A minibinder against diphthamide biosynthesis protein 4

The surface covered by the binder had two neighbouring parts: a helix displaying leucines and a cysteine among acidic residues, and a patch built largely of strands and loops, where nonpolar side chains lay beside charged ones and exposed backbone. It belonged to diphthamide biosynthesis protein 4 from Chlamydomonadales, and the sequence used may represent a single domain.

Target sequence: MEASLTHYEVLGINPSATIEQIKQAYHSAVLKHHPDKAAGLGPPSDPSTDGQGQAASTDTFQLVQSAWEVLRDADRRAAYDSLLCLRELQTPMTYQDELDMGDMDAEDCDGGARLFTYPCRCGDVYALYEAELAGRSSMVVPCRSCSNHVLVRASVT

Starting binder, 67 residues: NRPLRMINNIRMGRYSEEEARERLRYAIRMLIPDEEVQEYMIRAIEDPEMFRRILRVMWRLARRAAQ

Modelled complex:
């Protein structure tokens, strides 16, 4: 169930970040999580928690180092981004709502195709062509703009 | 930017299904560096549900590349 953090999530940055933004995030994360570089925070007053705090900080620091090692190199970053795309595509989709095709608005398009649309709460639409659902009982359709998804069921008569 | 414009035209329904699929293959070859990932995507676009998922991914990548 739990997905592992991406390198971008480890650094707390957007996947479209520039190399300068990646470098900045790395340096900030090193300052926060490097055991030797936490001197300005003062030692913990409670000796009973030292071991657990050190282990958690060490694990996080290693994640930060791994993220930087991949994202600092343009070729390794591009390969990593391709693998993230693949992982995203292989993940089963979830959806927020279910629709019957009969509930959608129909539009005739150039070339004789029929486009069905339904408003998304983000202000854009879910859209699919009639032919795309032909021969299927249902299909998951993403909004054109945001991350919302709906299950569209064929109208069987 | 050629891939960006082509992908947006697919999103807006301006191509036939056959043309849209052809143009999405082109964009995949242009924007995805890993051949194994390219091949997966090119095979997967034959399924309409995967076509739309891949279209969304490619739109995101094309916008990033256009910067």

At the outset, the binder's third and fourth helices lay against the target helix bearing Cys85, Leu86 and Leu89. The fourth also reached target Glu132, Arg136, Met139 and Pro142. Each step altered the baseline, meaning the best design up to that point. However plausible they seem, the structures and binding effects described here were all computed, and none was measured.

Step 1. Binder arginine 2, in the first helix, was changed to glutamate. The arginine had made no lasting contact with the target. The charge reversal was predicted to be tolerated, without benefit, and the starting design remained the baseline. Glu2 found no partner either. Salt bridges from binder Asp47 and Glu49 to target Arg136 disappeared, which suggested that they contributed little.

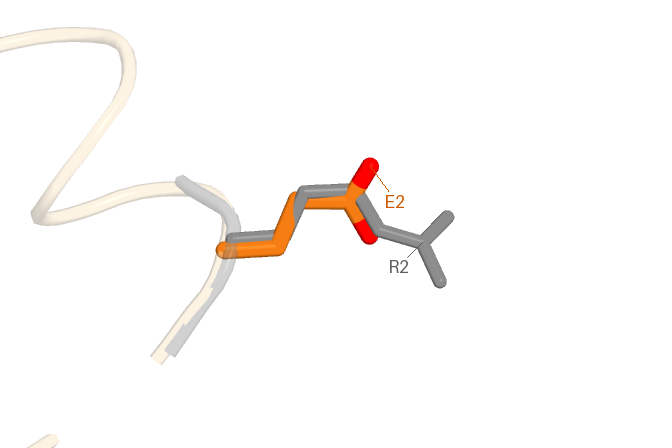
Arginine 2 to glutamate, with the old side chain gray and the new one orange; target residues, blue in the close-ups, are too distant to appear here. Only one of the repeated predictions is pictured each time, with dashes for its possible hydrogen bonds; the description keeps to bonds found in a majority of the models.

Step 2. Binder aspartate 47, a loop residue paired with target Arg136, became glutamine. Predicted binding was essentially unchanged, and the substitution was not kept. Gln47 had no regular partner, and binder Glu49 and Arg52 lost hydrogen bonds to the target backbone. Exposed polar pairs compete with water, which may explain why these were dispensable.

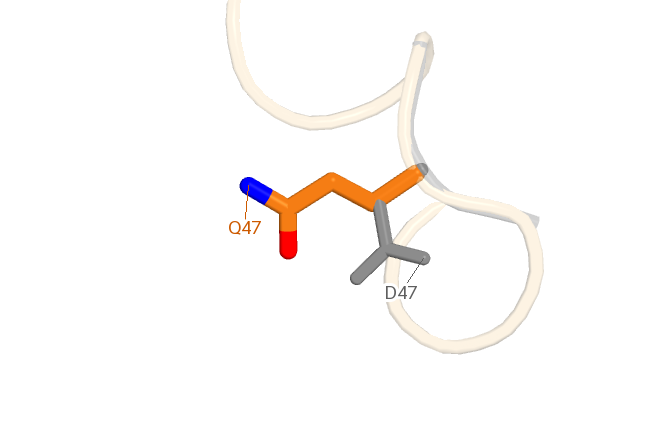
Aspartate 47 to glutamine, with the old binder overlaid on the new pose and no target residue near enough to draw.

Step 3. In the binder's fourth helix, arginine 53 was changed to isoleucine. The arginine had hydrogen-bonded to the backbone of target Glu88, Leu89 and Thr91 while resting against Leu89 and Met93. The variant was predicted to bind far more weakly and was discarded. It could not be placed reliably on the target. Arginine can donate hydrogen bonds to carbonyls exposed at the end of a helix, and isoleucine's inability to do so probably removed an anchor.

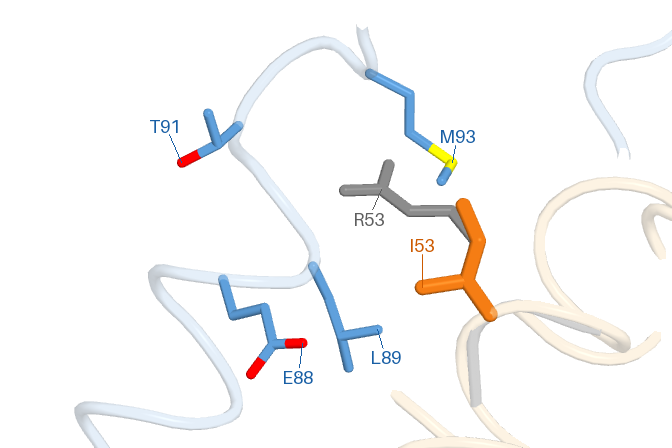
Arginine 53 to isoleucine, overlaid on the earlier pose beside target Glu88, Leu89, Thr91 and Met93.

Step 4. Two binder substitutions came together, proline 33 to serine in a loop and isoleucine 54 to leucine in the fourth helix. The old residues had touched target Ala78 and Leu89, respectively. The pair was predicted to be neutral, so the baseline stood. Ser33 made no persistent contact, Leu54 only grazed Leu89, and binder Glu49 and Arg56 lost their hydrogen bonds to the target backbone. None of these interactions appeared essential.

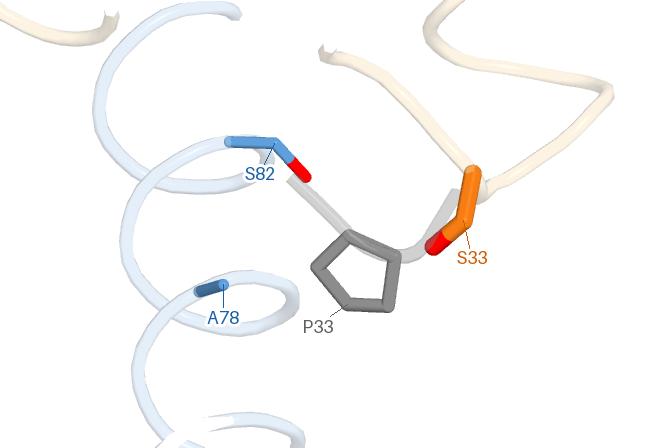
Proline 33 to serine, with target Ala78 and Ser82.

Step 5. Binder arginine 56, in the fourth helix, was changed to leucine. It had lain against target Pro142 and hydrogen-bonded to the backbone of Cys143 and Cys146. This design was predicted to bind far more tightly and became the baseline. Leu56 kept the Pro142 contact, and the binder shifted so that its Arg11 reached target Ala127, Tyr129 and Glu132, while its Asp47 and Glu49 gave up contacts. A compact hydrocarbon probably suited the proline ring better than a charged group did, although the newly engaged Arg11 may have supplied part of the gain.

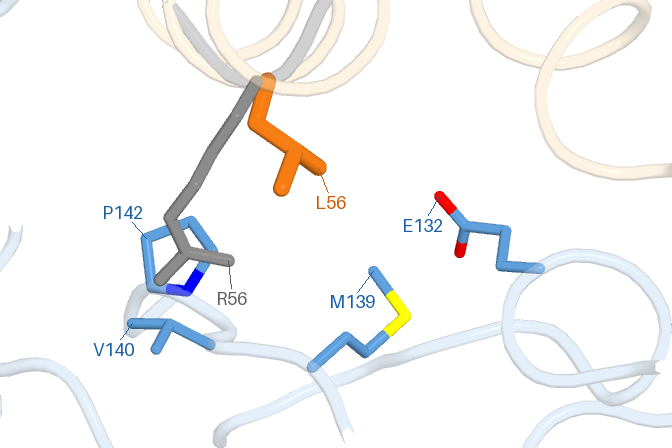
Arginine 56 to leucine, with the old binder overlaid on the new pose near target Glu132, Met139, Val140 and Pro142.

Step 6. Further along the same binder helix, arginine 63 was changed to histidine. The arginine had touched target Arg144 and hydrogen-bonded to its backbone, bringing two positive charges close together. The substitution was predicted to be advantageous and was carried forward with Leu56. His63 still rested on Arg144, without the hydrogen bond, and binder Arg64 gained contact with target Ser16. Since histidine is mostly uncharged at neutral pH, relief of repulsion was a likely reason.

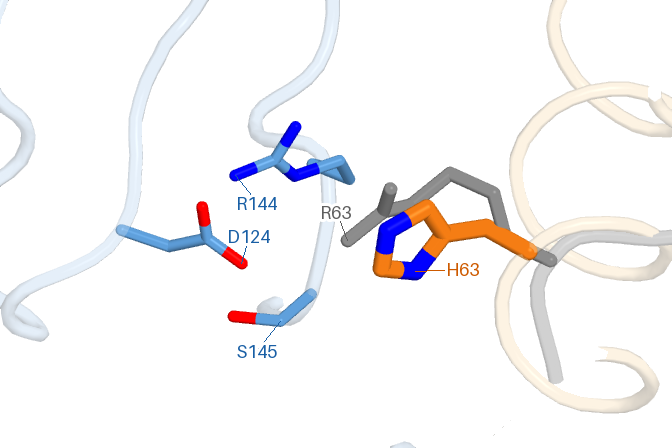
Arginine 63 to histidine, with target Asp124, Arg144 and Ser145.

Step 7. Adjacent residues in a binder loop were altered, proline 33 to leucine and aspartate 34 to leucine. The proline had sat against target Ala78 and Ala79, and the aspartate had brushed Ser82 and Leu83. The combination was predicted to be severely damaging and was dropped. No dependable binding arrangement emerged. Exchanging a rigid proline for a larger residue may have disturbed the loop, but this step could not separate the two effects.

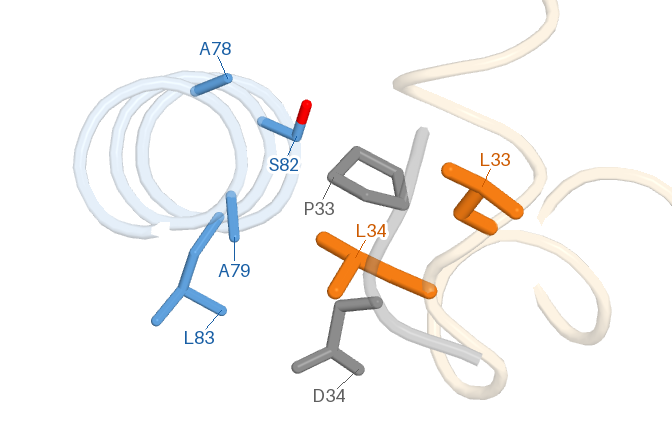
Proline 33 to leucine and aspartate 34 to leucine, with target Ala78, Ala79, Ser82 and Leu83.

Step 8. Methionine 12, which reached from the binder's first helix to target Ala113 and Tyr129, was changed to alanine. The truncation was predicted to be tolerated, leaving the baseline as it was. Ala12 lost Ala113 but still met Tyr129, so the outer part of the methionine seemed to add little.

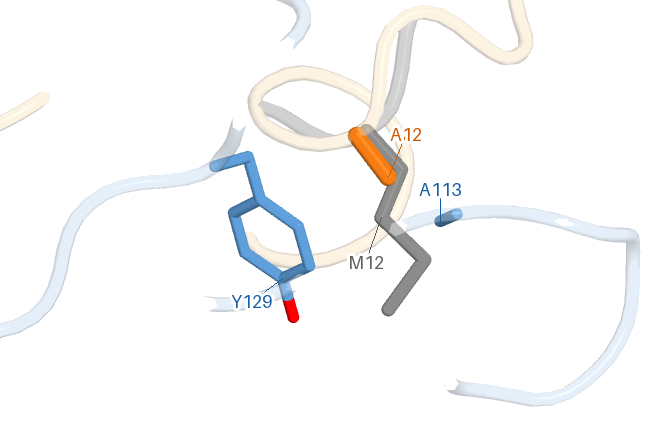
Methionine 12 to alanine, with target Ala113 and Tyr129.

Step 9. Binder aspartate 34, in glancing contact with target Ser82 and Leu83, was changed to proline. The variant was predicted to bind about as tightly as the baseline and was not adopted. Pro34 had no lasting target contact, and the salt bridge from binder Glu49 to target Arg136 lapsed. The loop apparently needed neither the aspartate's charge nor its faint contacts.

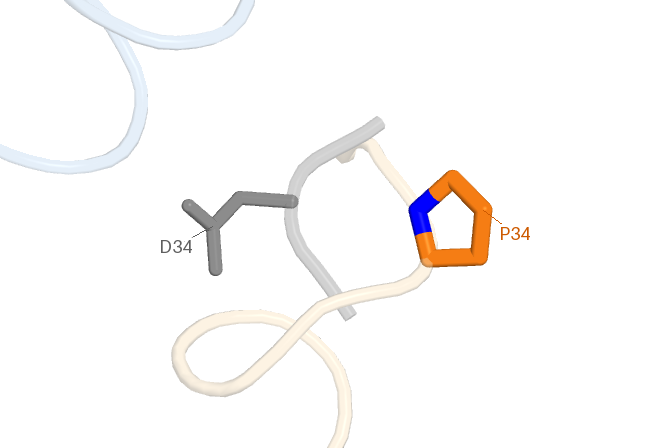
Aspartate 34 to proline, with the old binder overlaid on the new pose and no target residue within drawing range.

Step 10. In the binder's fourth helix, tryptophan 59 was changed to tyrosine. Its indole had contacted both target Ala127 and Arg144. Weaker binding was predicted, and tryptophan was retained. Tyr59 touched Arg144 but no longer Ala127, suggesting that a single aromatic ring was too small to span the two.

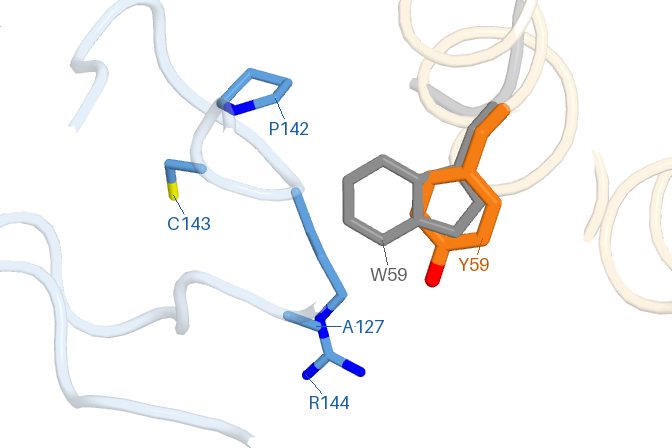
Tryptophan 59 to tyrosine, with target Ala127, Pro142, Cys143 and Arg144.

Step 11. Binder arginine 11, in the first helix, became tyrosine. The arginine had lain along target Tyr129 and Glu132, forming a salt bridge with the glutamate and a hydrogen bond to the Ala127 backbone. The substitution was predicted to be highly damaging and was rejected. Tyr11 preserved the packing but neither polar interaction. Binder Val37, Arg60 and His63 also lost contacts, although Arg60 gained a hydrogen bond to the backbone of target Cys143. Packing alone seemed unable to replace the arginine's charge and hydrogen bonding.

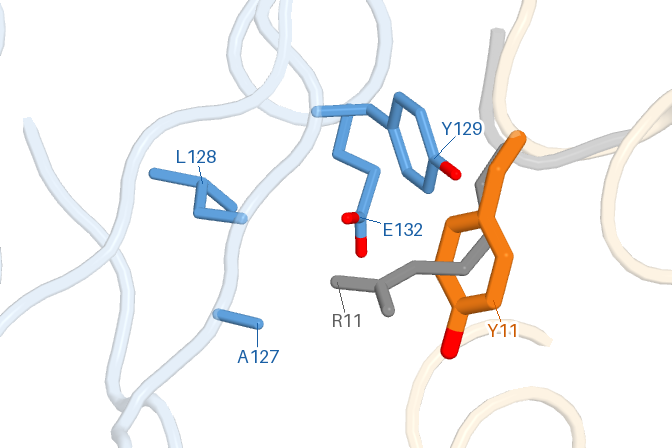
Arginine 11 to tyrosine, with target Ala127, Leu128, Tyr129 and Glu132.

Step 12. This step changed binder isoleucine 32 to proline and histidine 63 to arginine. The loop isoleucine had rested on target Ser82, and the histidine on Arg144. The design was predicted to bind more weakly, so the baseline held. Pro32 scarcely reached Ser82, while Arg63 recovered its hydrogen bond to the Arg144 backbone. The backbone of binder Asp34 bonded to Ser82, but Pro33 parted from target Ala78, and Val57 from target Cys85 and Leu89. Looser packing along the target helix was a plausible cause, though neither substitution could be blamed alone.

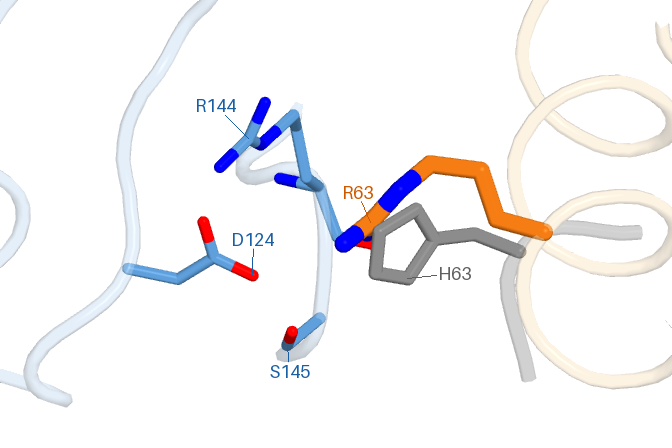
Histidine 63 to arginine, with target Asp124, Arg144 and Ser145.

Step 13. Within the binder's fourth helix, isoleucine 54 was changed to valine and histidine 63 to arginine. They had contacted target Leu89 and Arg144, respectively. Together the substitutions were predicted to make little difference, and the baseline was unchanged. Val54 still met Leu89, Arg63 bonded to the Arg144 backbone with their like charges close, and binder Tyr40 gained contact with target Gln90. Given the preference for histidine in step 6, valine may have offset a cost of restoring arginine.

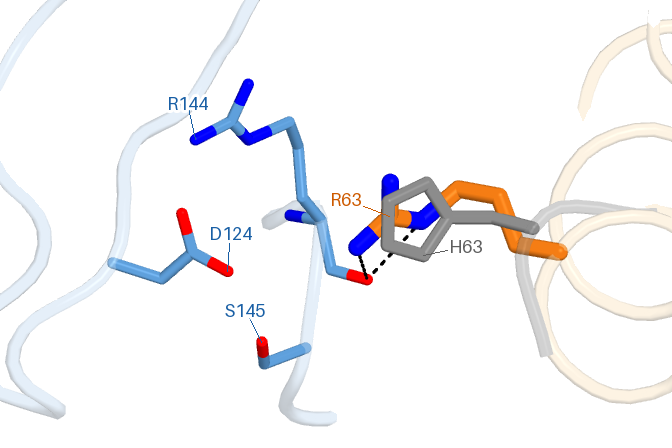
Histidine 63 to arginine, shown beside target Asp124, Arg144 and Ser145.

Step 14. Binder aspartate 34 was changed to leucine, together with isoleucine 54 to valine. The aspartate had skimmed target Ser82 and Leu83, and the isoleucine had lain against Leu89. Tighter binding was predicted, and both substitutions joined Leu56 and His63 in the baseline. Leu34 settled against target Ala79, Ser82 and Leu83, Val54 kept Leu89, and binder Tyr40 again reached target Gln90. Leucine plausibly covered this largely nonpolar patch better than a carboxylate could, but its share of the gain was not isolated. The result also pointed to Leu33, alone or in combination, as the difficulty in step 7.

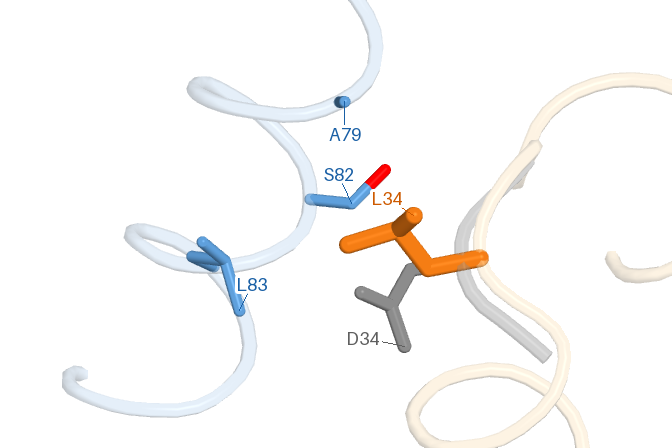
Aspartate 34 to leucine, with target Ala79, Ser82 and Leu83.

Step 15. Two aromatic residues entered the binder's fourth helix, through arginine 53 to tyrosine and leucine 56 to tyrosine. The arginine had bonded to the backbone of target Glu88, Leu89 and Thr91, and the leucine had touched Pro142. The pair was predicted to be damaging and was set aside. Tyr53 lay against Glu88, Leu89 and Met93 but retained only the hydrogen bond to Glu88. Tyr56 bonded to target Glu132 and touched Met139 and Pro142, while binder Arg60 lost Pro142. The new contacts, including one from binder Arg14 to target Gly111, perhaps failed to repay the lost bonds at position 53 or crowding at position 56.

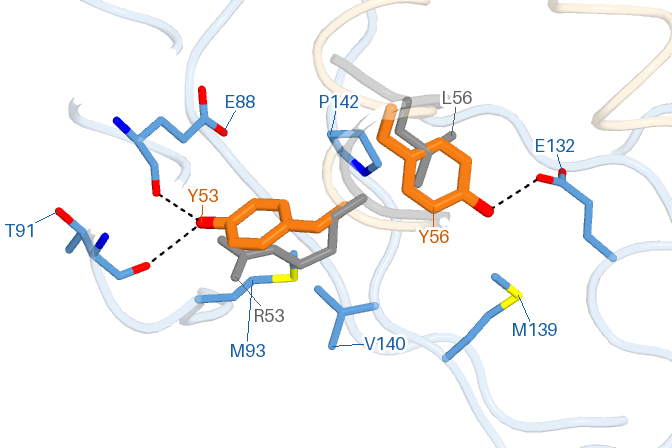
Arginine 53 to tyrosine and leucine 56 to tyrosine, with target residues including Glu88, Thr91, Met93, Glu132, Met139 and Pro142.

Step 16. The substitution of binder methionine 12 to alanine was repeated on the current baseline, where the methionine still touched target Ala113 and Tyr129. It was again predicted to be tolerated without advantage and was not kept. Ala12 held only Tyr129, supporting the inference that the Ala113 contact was optional.

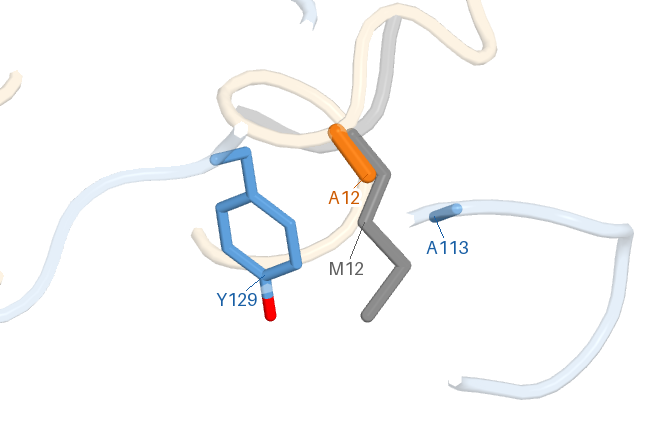
Methionine 12 to alanine, shown beside target Ala113 and Tyr129.

Step 17. Binder arginine 53, still bonded to the backbone of target Glu88, Leu89 and Thr91, was changed to methionine. The variant was predicted to bind more weakly, and arginine stayed. Met53 touched Leu89 and Gln90 but formed no hydrogen bonds. The binder moved, taking its Pro33 from target Ala78 to Asp75 and Arg76, and drawing its Leu34 off Ser82 and Leu83. As with isoleucine and tyrosine, the likely shortcoming was a failure to reproduce arginine's bonds to the backbone.

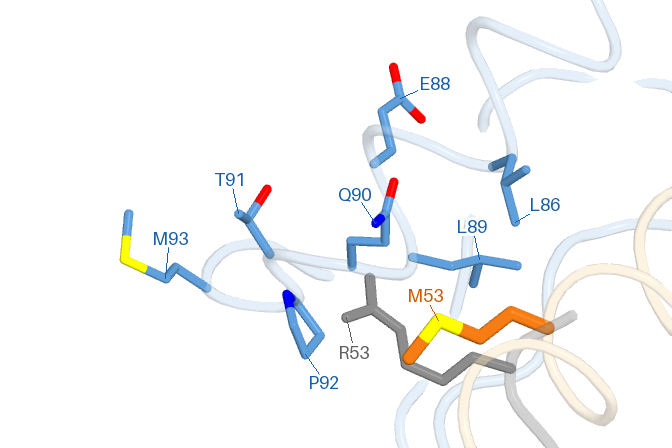
Arginine 53 to methionine, with target residues including Glu88, Leu89, Gln90, Thr91 and Met93.

Step 18. Binder proline 33 was changed to alanine and leucine 56 to tryptophan. These had rested on target Ala78 and Pro142, respectively. Much weaker binding was predicted, and neither substitution was adopted. The variant's placement was too uncertain for contacts to explain the loss. Because serine had been tolerated at position 33 in an earlier design, excess bulk at position 56 was the likelier cause, though it was not tested alone.

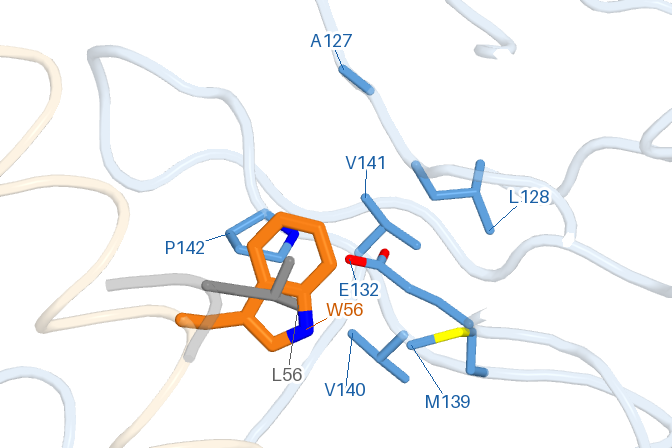
Leucine 56 to tryptophan, with target residues including Ala127, Glu132, Met139 and Pro142.

The best design overall came from step 14 and was predicted to bind far more tightly than the start, with a confidently modelled interface. It carried aspartate 34 to leucine, isoleucine 54 to valine, arginine 56 to leucine and arginine 63 to histidine.

Final binder: NRPLRMINNIRMGRYSEEEARERLRYAIRMLIPLEEVQEYMIRAIEDPEMFRRVLLVMWRLAHRAAQ

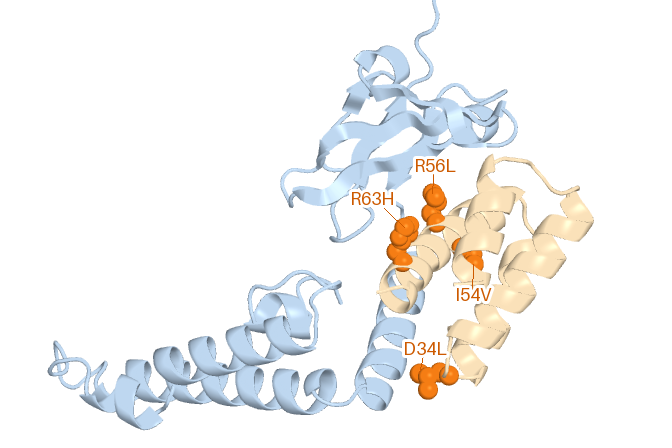
The final complex, with the target pale blue, the binder pale orange and the side chains that differ from the start as orange spheres.

The predictions favored a nonpolar binding face secured by two arginines. Binder Arg53 bonded to the backbone at the end of the target helix, and binder Arg11 engaged target Glu132 and the Ala127 backbone. Binder Val37, Tyr40, Met41, Met50, Val54, Val57 and Leu61 covered target Cys85, Leu86 and Leu89, and Leu34, favored together with Val54, extended that cover. Binder Arg60 and Arg64 paired with target Glu88 and Asp81, although their importance went untested. Around target Pro142 and Arg144, the predictions favored a medium-sized aliphatic residue at binder position 56, tryptophan's broad ring at 59 and histidine over arginine at 63.

The changes to avoid, by the same predictions, were replacing either anchoring arginine and shrinking Trp59. On the less certain evidence of paired substitutions, so were aromatic bulk at binder position 56, proline at 32 and leucine at 33. Binder positions 2, 12 and 47 accepted the substitutions tried, and salt bridges to target Arg136 appeared to be dispensable.